# Changing a nanobody against stage V sporulation protein S, step by step

The target was bacterial stage V sporulation protein S: MELIKVSGNSRTSAVAGAIAGVIREHGEASVQAIGAQAVNQAVKALALAQRYLKRDNLEIYMRAEFVDIEIEDKVRTAIRFLVDSRSVEGLADDEDAIA

The starting nanobody, numbered sequentially along its chain, was: EVQLVESGGGLVQPGGSLRLSCAASGFTFTKSIIIHWVRRAPGKGEELVARLRGYRGSTYYADSVKGRFTISADISKNTAYLQMNSLRVEDTAVYYCAREQKVYDFGGPTSTEFHWGQGTLVTVSS

Folding the sequences together gives this model.
């Protein structure tokens, strides 16, 4: 499963584009964020990625988990979103679908 | 604590078969798993033997093993396999499995990470 690490300074549209690209190519993605600002950007990006993926008749869904990661010899707790997808007929005709 | 452990190597006669296993711990196989089998013969560099891309169901095999080797994975067992048939003396090597993961880092560089097993020895000899 490919991993997308989000920072608090990440642009929502750039992260959403990466999520959509990984979902199109691999059908699933892992999205990871440390701290409140990065988690906020990740959630916004996931919502925007769903709009992009409606064009492909894809619906995404996710679950969140805690994960401990080591950065520069220190352990940090991250939120990881495990993102999956399914095909849904007619989703591309939804007025929320965008490019 | 991502770990891959290869097993199933050993001594086999030319024309024989072996099944290598690559058991994962510290992560779970999913439909998008990317697994490589790489071998290193004594005094030689690494050769990519096979690659499985789970999501698209695509496989790659080196020309030297096509038709003889088959890569597979069992998600429920968290394990990848290399079935080696019609073994030849030139197949003698240490065989490694590796998991490939692309990391898109919006706070740093994008990278491709590999997690390697320690290898299992296959000796093909009369």
């Amino acid at each position: 499963m490919e991993l997308i690490k989000v920072s608090g300074n990440s642009r929502t549209s750039a992260v959403a584009g990466a999520i959509a690209g990984v979902i199109r190519e691999h059908g699933e993605a892992s999205v990871q964020a440390i701290g409140a600002q990065a988690v906020n950007q990740a959630v916004k990006a996931l919502a925007l990625a769903q709009r992009y993926l409606k064009r492909d008749n894809l619906e995404i869904y996710m679950r969140a988990e805690f994960v401990d990661i080591e950065i520069e010899d220190k352990v940090r707790t991250a939120i990881r979103f495990l993102v999956d997808s399914r095909s849904v007929e007619g989703l591309a005709d939804d007025e929320d679908a965008i490019a | 604590e991502v770990q891959l452990v290869e097993s199933g190597g050993g001594l086999v006669q030319p024309g024989g078969s072996l099944r290598l296993s690559c058991a994962a711990s510290g992560f779970t196989f999913t439909k998008s798993i990317i697994i490589h089998w790489v071998r290193r013969a004594p005094g030689k560099g690494e050769e990519l033997v096979a690659r499985l891309r789970g999501y698209r169901g695509s496989t790659y095999y080196a020309d030297s093993v096509k038709g003889r080797f088959t890569i597979s994975a069992d998600i429920s067992k968290n394990t990848a396999y290399l079935q080696m048939n019609s073994l030849r003396v030139e197949d003698t090597a240490v065989y490694y499995c590796a998991r490939e993961q692309k990391v898109y880092d919006f706070g740093g560089p994008t990278s491709t990470e590999f997690h390697w097993g320690q290898g299992t020895l296959v000796t093909v000899s009369s």

All structures and outcomes here came from computation, and none was measured in an experiment.

## 1. Positions 32 and 106

The first step changed the binder's S to G at position 32 in CDR1 and F to H at position 106 in CDR3. The modelled interaction got much weaker, so the starting design remained the template for further changes.

S32 had hydrogen-bonded to target E28 and the backbone of target M1, while F106 had rested on a hydrophobic patch formed by target I4, A14, V15 and A18. The variant could not be placed reliably, leaving its contacts unknown. Glycine has no hydroxyl and histidine is more polar than phenylalanine, so either change could have done the damage.

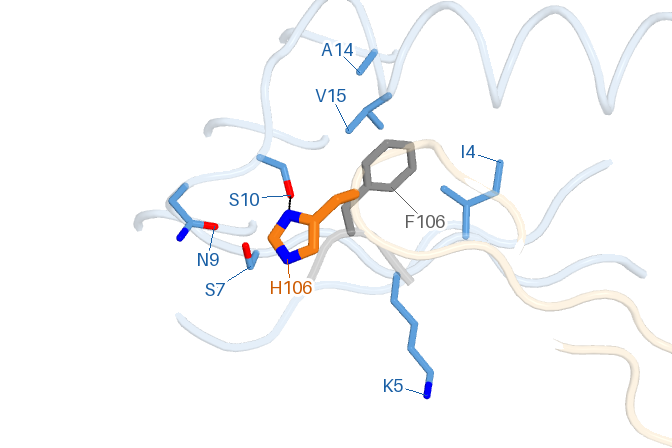
F to H at position 106 near target I4, K5, A14 and V15, with the old side chain gray, the new one orange and target residues blue. These views use one predicted model apiece and draw its polar contacts as dashes; only those that persist from model to model count as bonds in the text.

## 2. Position 104

Changing Y to H at position 104 in CDR3 gave a poorer predicted binder, and the template was kept.

Like tyrosine, histidine hydrogen-bonded to target E2, paired with the backbone of target L3 and K5, and touched target I4 and V22. However, it no longer packed against E2. The larger ring probably covered this surface better, a reminder that preserving hydrogen bonds may not be enough.

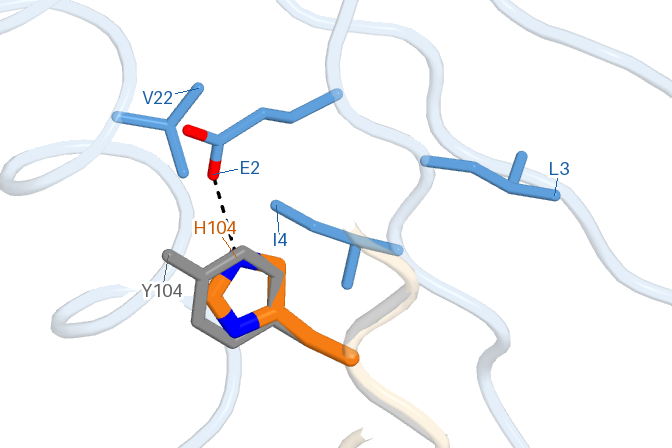
Y to H at position 104, with target E2, L3, I4 and V22.

## 3. Positions 55 and 110

This step combined Y to R at position 55 in CDR2 with T to D at position 110 in CDR3. The variant was far inferior by the score and was dropped.

Y55 had lain across target E25, H26 and G27. Arginine reached only H26, touching it and hydrogen-bonding to its backbone. Elsewhere, binder K31 lost its hydrogen bond to the backbone of target G27, although binder F106 gained packing with target K5. Losing the broad ring contact is a plausible cause, but aspartate may have contributed, even though neither residue at 110 steadily touched the target.

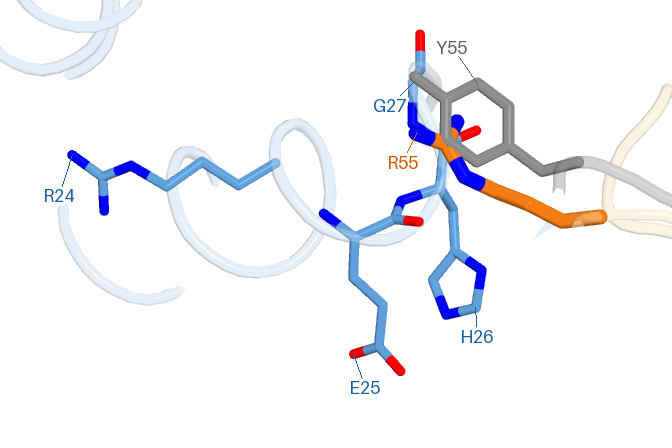
Y to R at position 55, with target R24, E25, H26 and G27.

## 4. Position 34

With I to V at position 34 in CDR1, the modelled interaction was essentially unchanged. The template kept its isoleucine.

I34 had only grazed target H26, and the shorter valine made no lasting contact. That marginal touch apparently contributed little.

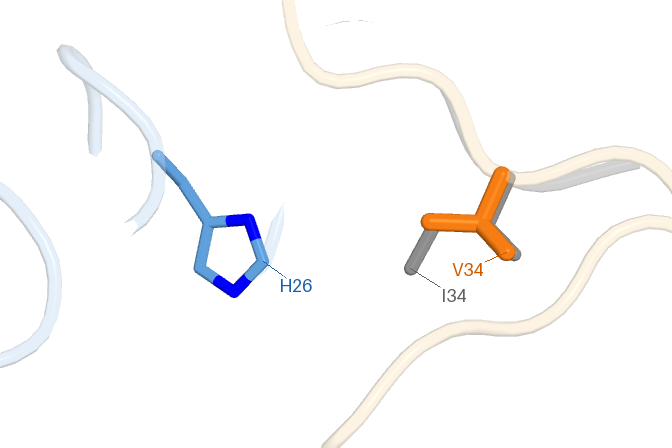
I to V at position 34, beside target H26.

## 5. Position 30

Next came T to F at position 30 in CDR1. It produced a much poorer predicted binder and was not retained.

Threonine had touched target M1 and hydrogen-bonded to target E28. Phenylalanine lay against both but could not supply the bond. Replacing a hydroxyl with a bulky nonpolar ring probably left the carboxylate of E28 in less favorable surroundings.

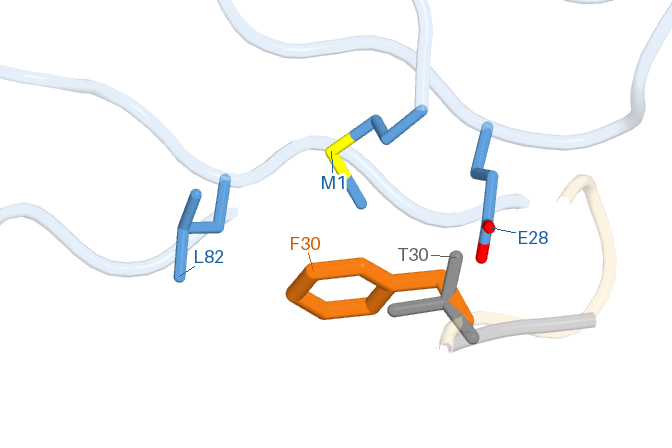
T to F at position 30, with target M1, E28 and L82.

## 6. Position 101

The change of Q to I at position 101 in CDR3 greatly weakened the modelled interaction, leaving the template as it was.

Glutamine had hydrogen-bonded to the backbone of target M1, whereas isoleucine merely brushed target M1 and E2. Binder Y104 also lost its bond to E2. New hydrogen bonds, from binder R56 to the backbone of target R24 and from the backbone of binder K102 to target E2, did not compensate. The start of the target chain seemed to need a polar partner.

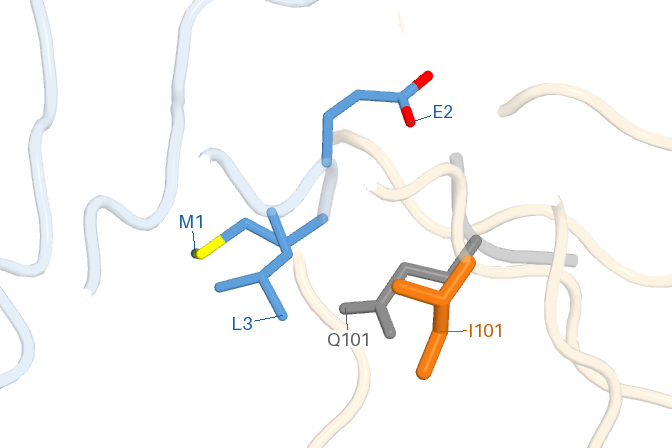
Q to I at position 101, with target M1, E2 and L3.

## 7. Positions 54 and 111

Here G to A at position 54 in CDR2 accompanied S to T at position 111 in CDR3. The pair was superior by the score, and this variant became the template.

Neither position held a steady contact with the target before or after, so contacts did not explain the gain. Each change added a methyl group, which might have restricted loop motion, but their effects could not be separated.

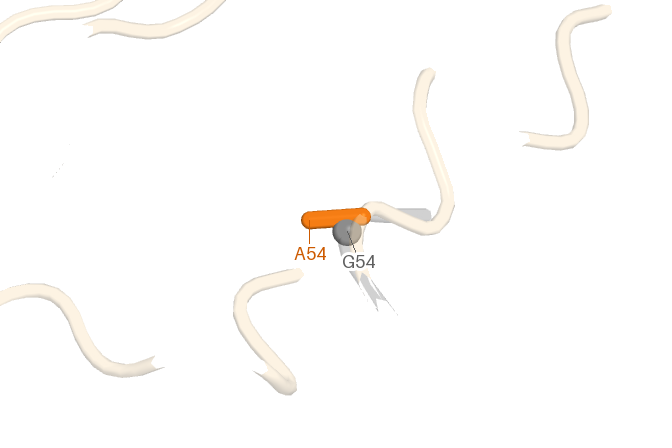
G to A at position 54, with no target residue near enough to draw.

## 8. Position 58

Changing S to T at position 58 in CDR2 left the design about level with the template by the score, and serine stayed.

Neither residue engaged the target consistently. An extra methyl group at this position appeared to matter little.

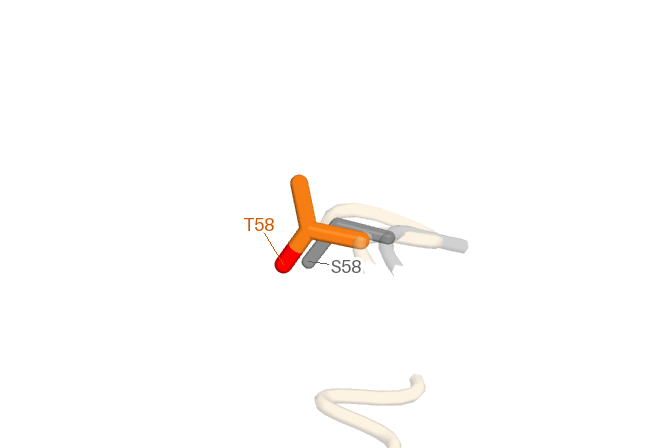
S to T at position 58, with no target residue within drawing range.

## 9. Positions 32 and 102

This step made S to K at position 32 in CDR1 and K to L at position 102 in CDR3. The result, a far poorer predicted binder, was discarded.

In the template, S32 sat against target H26 and E28 and hydrogen-bonded to target M1 and E28. K102 lay against target E2 and paired with the backbone of target L3. No dependable binding arrangement emerged for the variant. Lysine may have been too long for the serine's site, while leucine removed a positive charge beside the acidic E2. Either could have mattered.

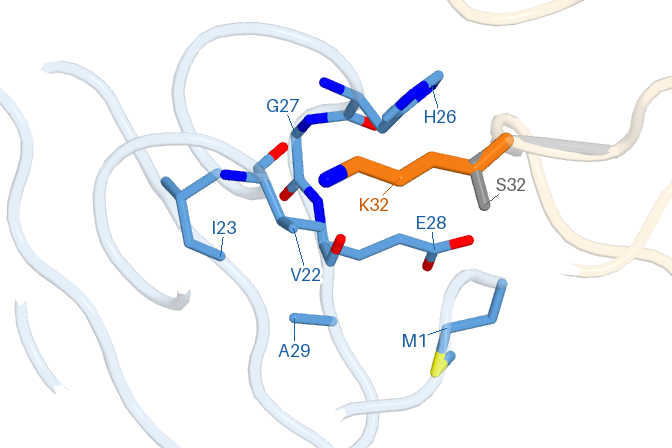
S to K at position 32, with the variant superimposed on the earlier design's pose, near target M1, H26, G27 and E28.

## 10. Position 55

After Y to S at position 55 in CDR2, the modelled interaction got weaker, so tyrosine was kept.

Serine touched and hydrogen-bonded to target H26 but gave up the packing with target E25 and G27. Arginine had narrowed the contact similarly in step 3. Both results suggested that a ring spanning this stretch was worth more than a hydrogen bond to H26.

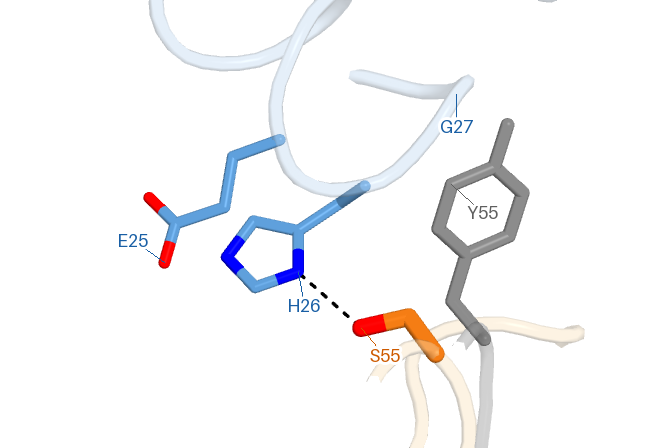
Y to S at position 55, with target E25, H26 and G27.

## 11. Positions 31 and 106

A variant carrying K to N at position 31 in CDR1 and F to M at position 106 in CDR3 proved far inferior by the score and was set aside.

K31 had formed a salt bridge with target D84, hydrogen-bonded to the backbone of target G27, and lain along target G27 and E28. The shorter, neutral asparagine only skimmed E28. Methionine preserved the contacts of F106 and added packing with target K5 and V6. Meanwhile, binder S32 lost its bond to target M1, and binder D105 came away from target K5. The lost lysine contacts looked the likelier cause, although methionine was never tested alone.

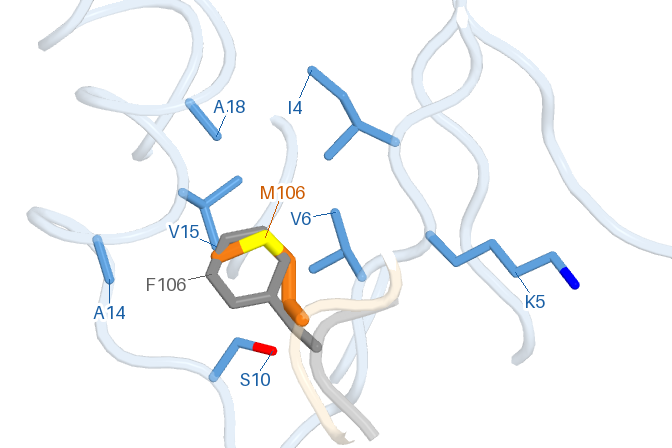
F to M at position 106, with target I4, K5, V6, A14, V15 and A18.

## 12. Position 53

Changing R to S at position 53 in CDR2 yielded a better predicted binder, which took over as the template.

Arginine had made no stable target contact, and serine only just reached target H26, too little to explain the gain. Removing a long, charged side chain may have helped neighboring binder residues settle against the target.

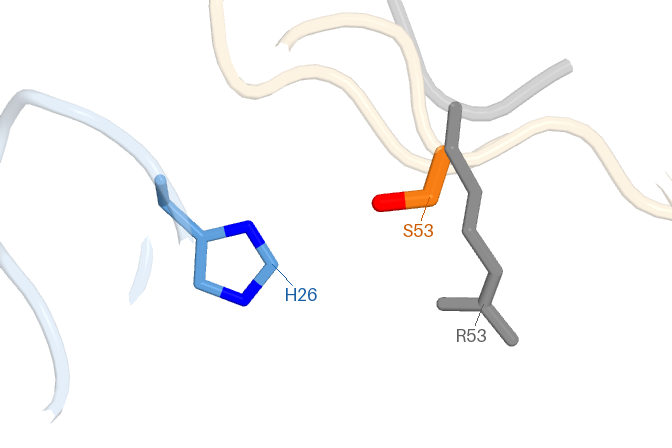
R to S at position 53, beside target H26.

## 13. Positions 56 and 101

Together, R to G at position 56 in CDR2 and Q to E at position 101 in CDR3 made the modelled interaction much weaker. Neither was carried forward.

R56 had formed a salt bridge with target E25 and a hydrogen bond to the backbone of target R24, and glycine kept neither. Glutamate, which lacks glutamine's amide donor, lost the bond to the backbone of target M1, as isoleucine had in step 6. Both losses plausibly hurt, in unknown proportions.

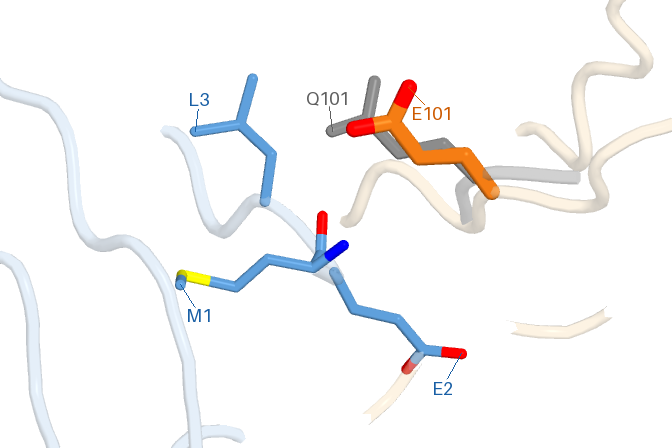
Q to E at position 101, with target M1, E2 and L3.

## 14. Positions 34 and 110

This step paired I to V at position 34 in CDR1 with T to S at position 110 in CDR3. The modelled interaction got stronger, and both changes entered the template.

I34 had lightly touched target E2 and H26, valine brushed only H26, and position 110 remained without steady contact. Binder R56 lost its bond to target R24, and binder E100 came close to the similarly charged target E2. None of this explained an improvement. Valine alone had been neutral in step 4, so the gain might have come from serine, from the pairing, or from valine acting differently in the newer template.

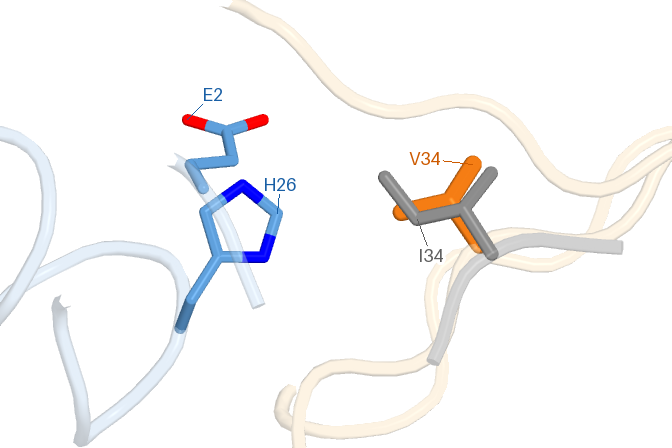
I to V at position 34, with target E2 and H26.

## 15. Positions 56 and 103

With R to N at position 56 in CDR2 and V to D at position 103 in CDR3, the design became a much poorer predicted binder. The template stood.

R56 had packed and formed a salt bridge with target E25, while V103 had nestled against target L3 and K5. The variant's placement was too uncertain to assign contacts. Neutral asparagine cannot form a salt bridge, and aspartate would put a charge beside the nonpolar L3, so either may have destabilized the complex.

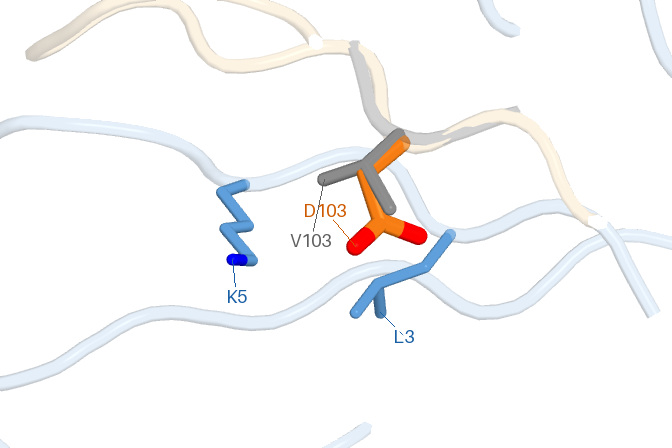
V to D at position 103, with target L3 and K5.

## 16. Positions 54 and 110

Changing A to G at position 54 in CDR2 and S to T at position 110 in CDR3 restored the starting residues there. The variant was inferior by the score and was not adopted.

Neither position contacted the target steadily in either form, and binder R56 even regained its bond to the backbone of target R24, so contacts offered no explanation. The result suggested that A54, S110 or both helped indirectly, perhaps through loop shape.

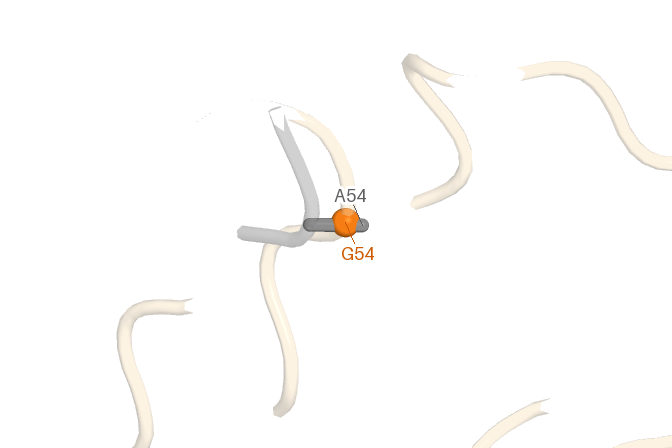
A to G at position 54, with no target residue close enough to show.

## The resulting design

The best design overall came from step 14: EVQLVESGGGLVQPGGSLRLSCAASGFTFTKSIVIHWVRRAPGKGEELVARLSAYRGSTYYADSVKGRFTISADISKNTAYLQMNSLRVEDTAVYYCAREQKVYDFGGPSTTEFHWGQGTLVTVSS

It carried I to V at position 34, R to S at position 53, G to A at position 54, T to S at position 110 and S to T at position 111. It was a far better predicted binder than the starting nanobody, and its interface was modelled with confidence.

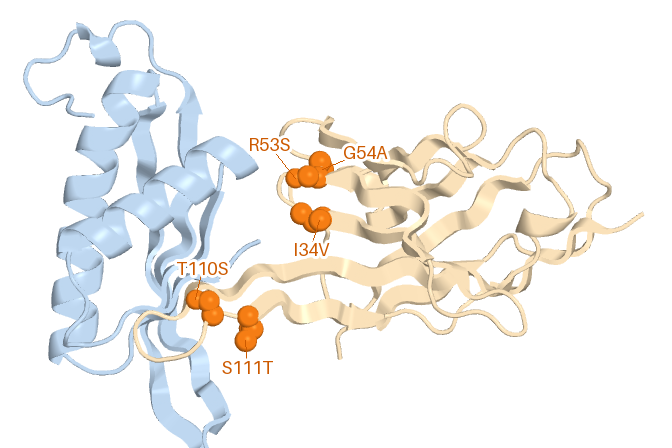
The whole final complex, with the target pale blue, the binder pale orange and side chains that differ from the start as orange spheres.

## What the predictions favored for this target

Binder residues 101 to 106 carried one part of the interface, running along the target's first strand with backbone pairing to target L3 and K5. The predictions favored an amide donor at 101 and tyrosine's large ring at 104. K102, a nonpolar V103 and F106 on the hydrophobic patch also appeared worth keeping, although they were changed only in pairs.

CDR1 and CDR2 carried the other part, around target E25 to E28. Here the favored binder had small hydroxyl side chains at 30 and 32 for target E28, an aromatic ring at 55, and positive charges at 31 and 56 for target D84 and E25, respectively. The evidence for 31, 32 and 56 likewise came from paired changes.

The predictions argued against replacing hydrogen-bonding side chains with hydrophobic ones, shrinking the contacting tyrosines or removing salt bridges. They favored leaving the main contacts intact and adjusting nearby loop positions that had little or no target contact, where all the retained changes lay.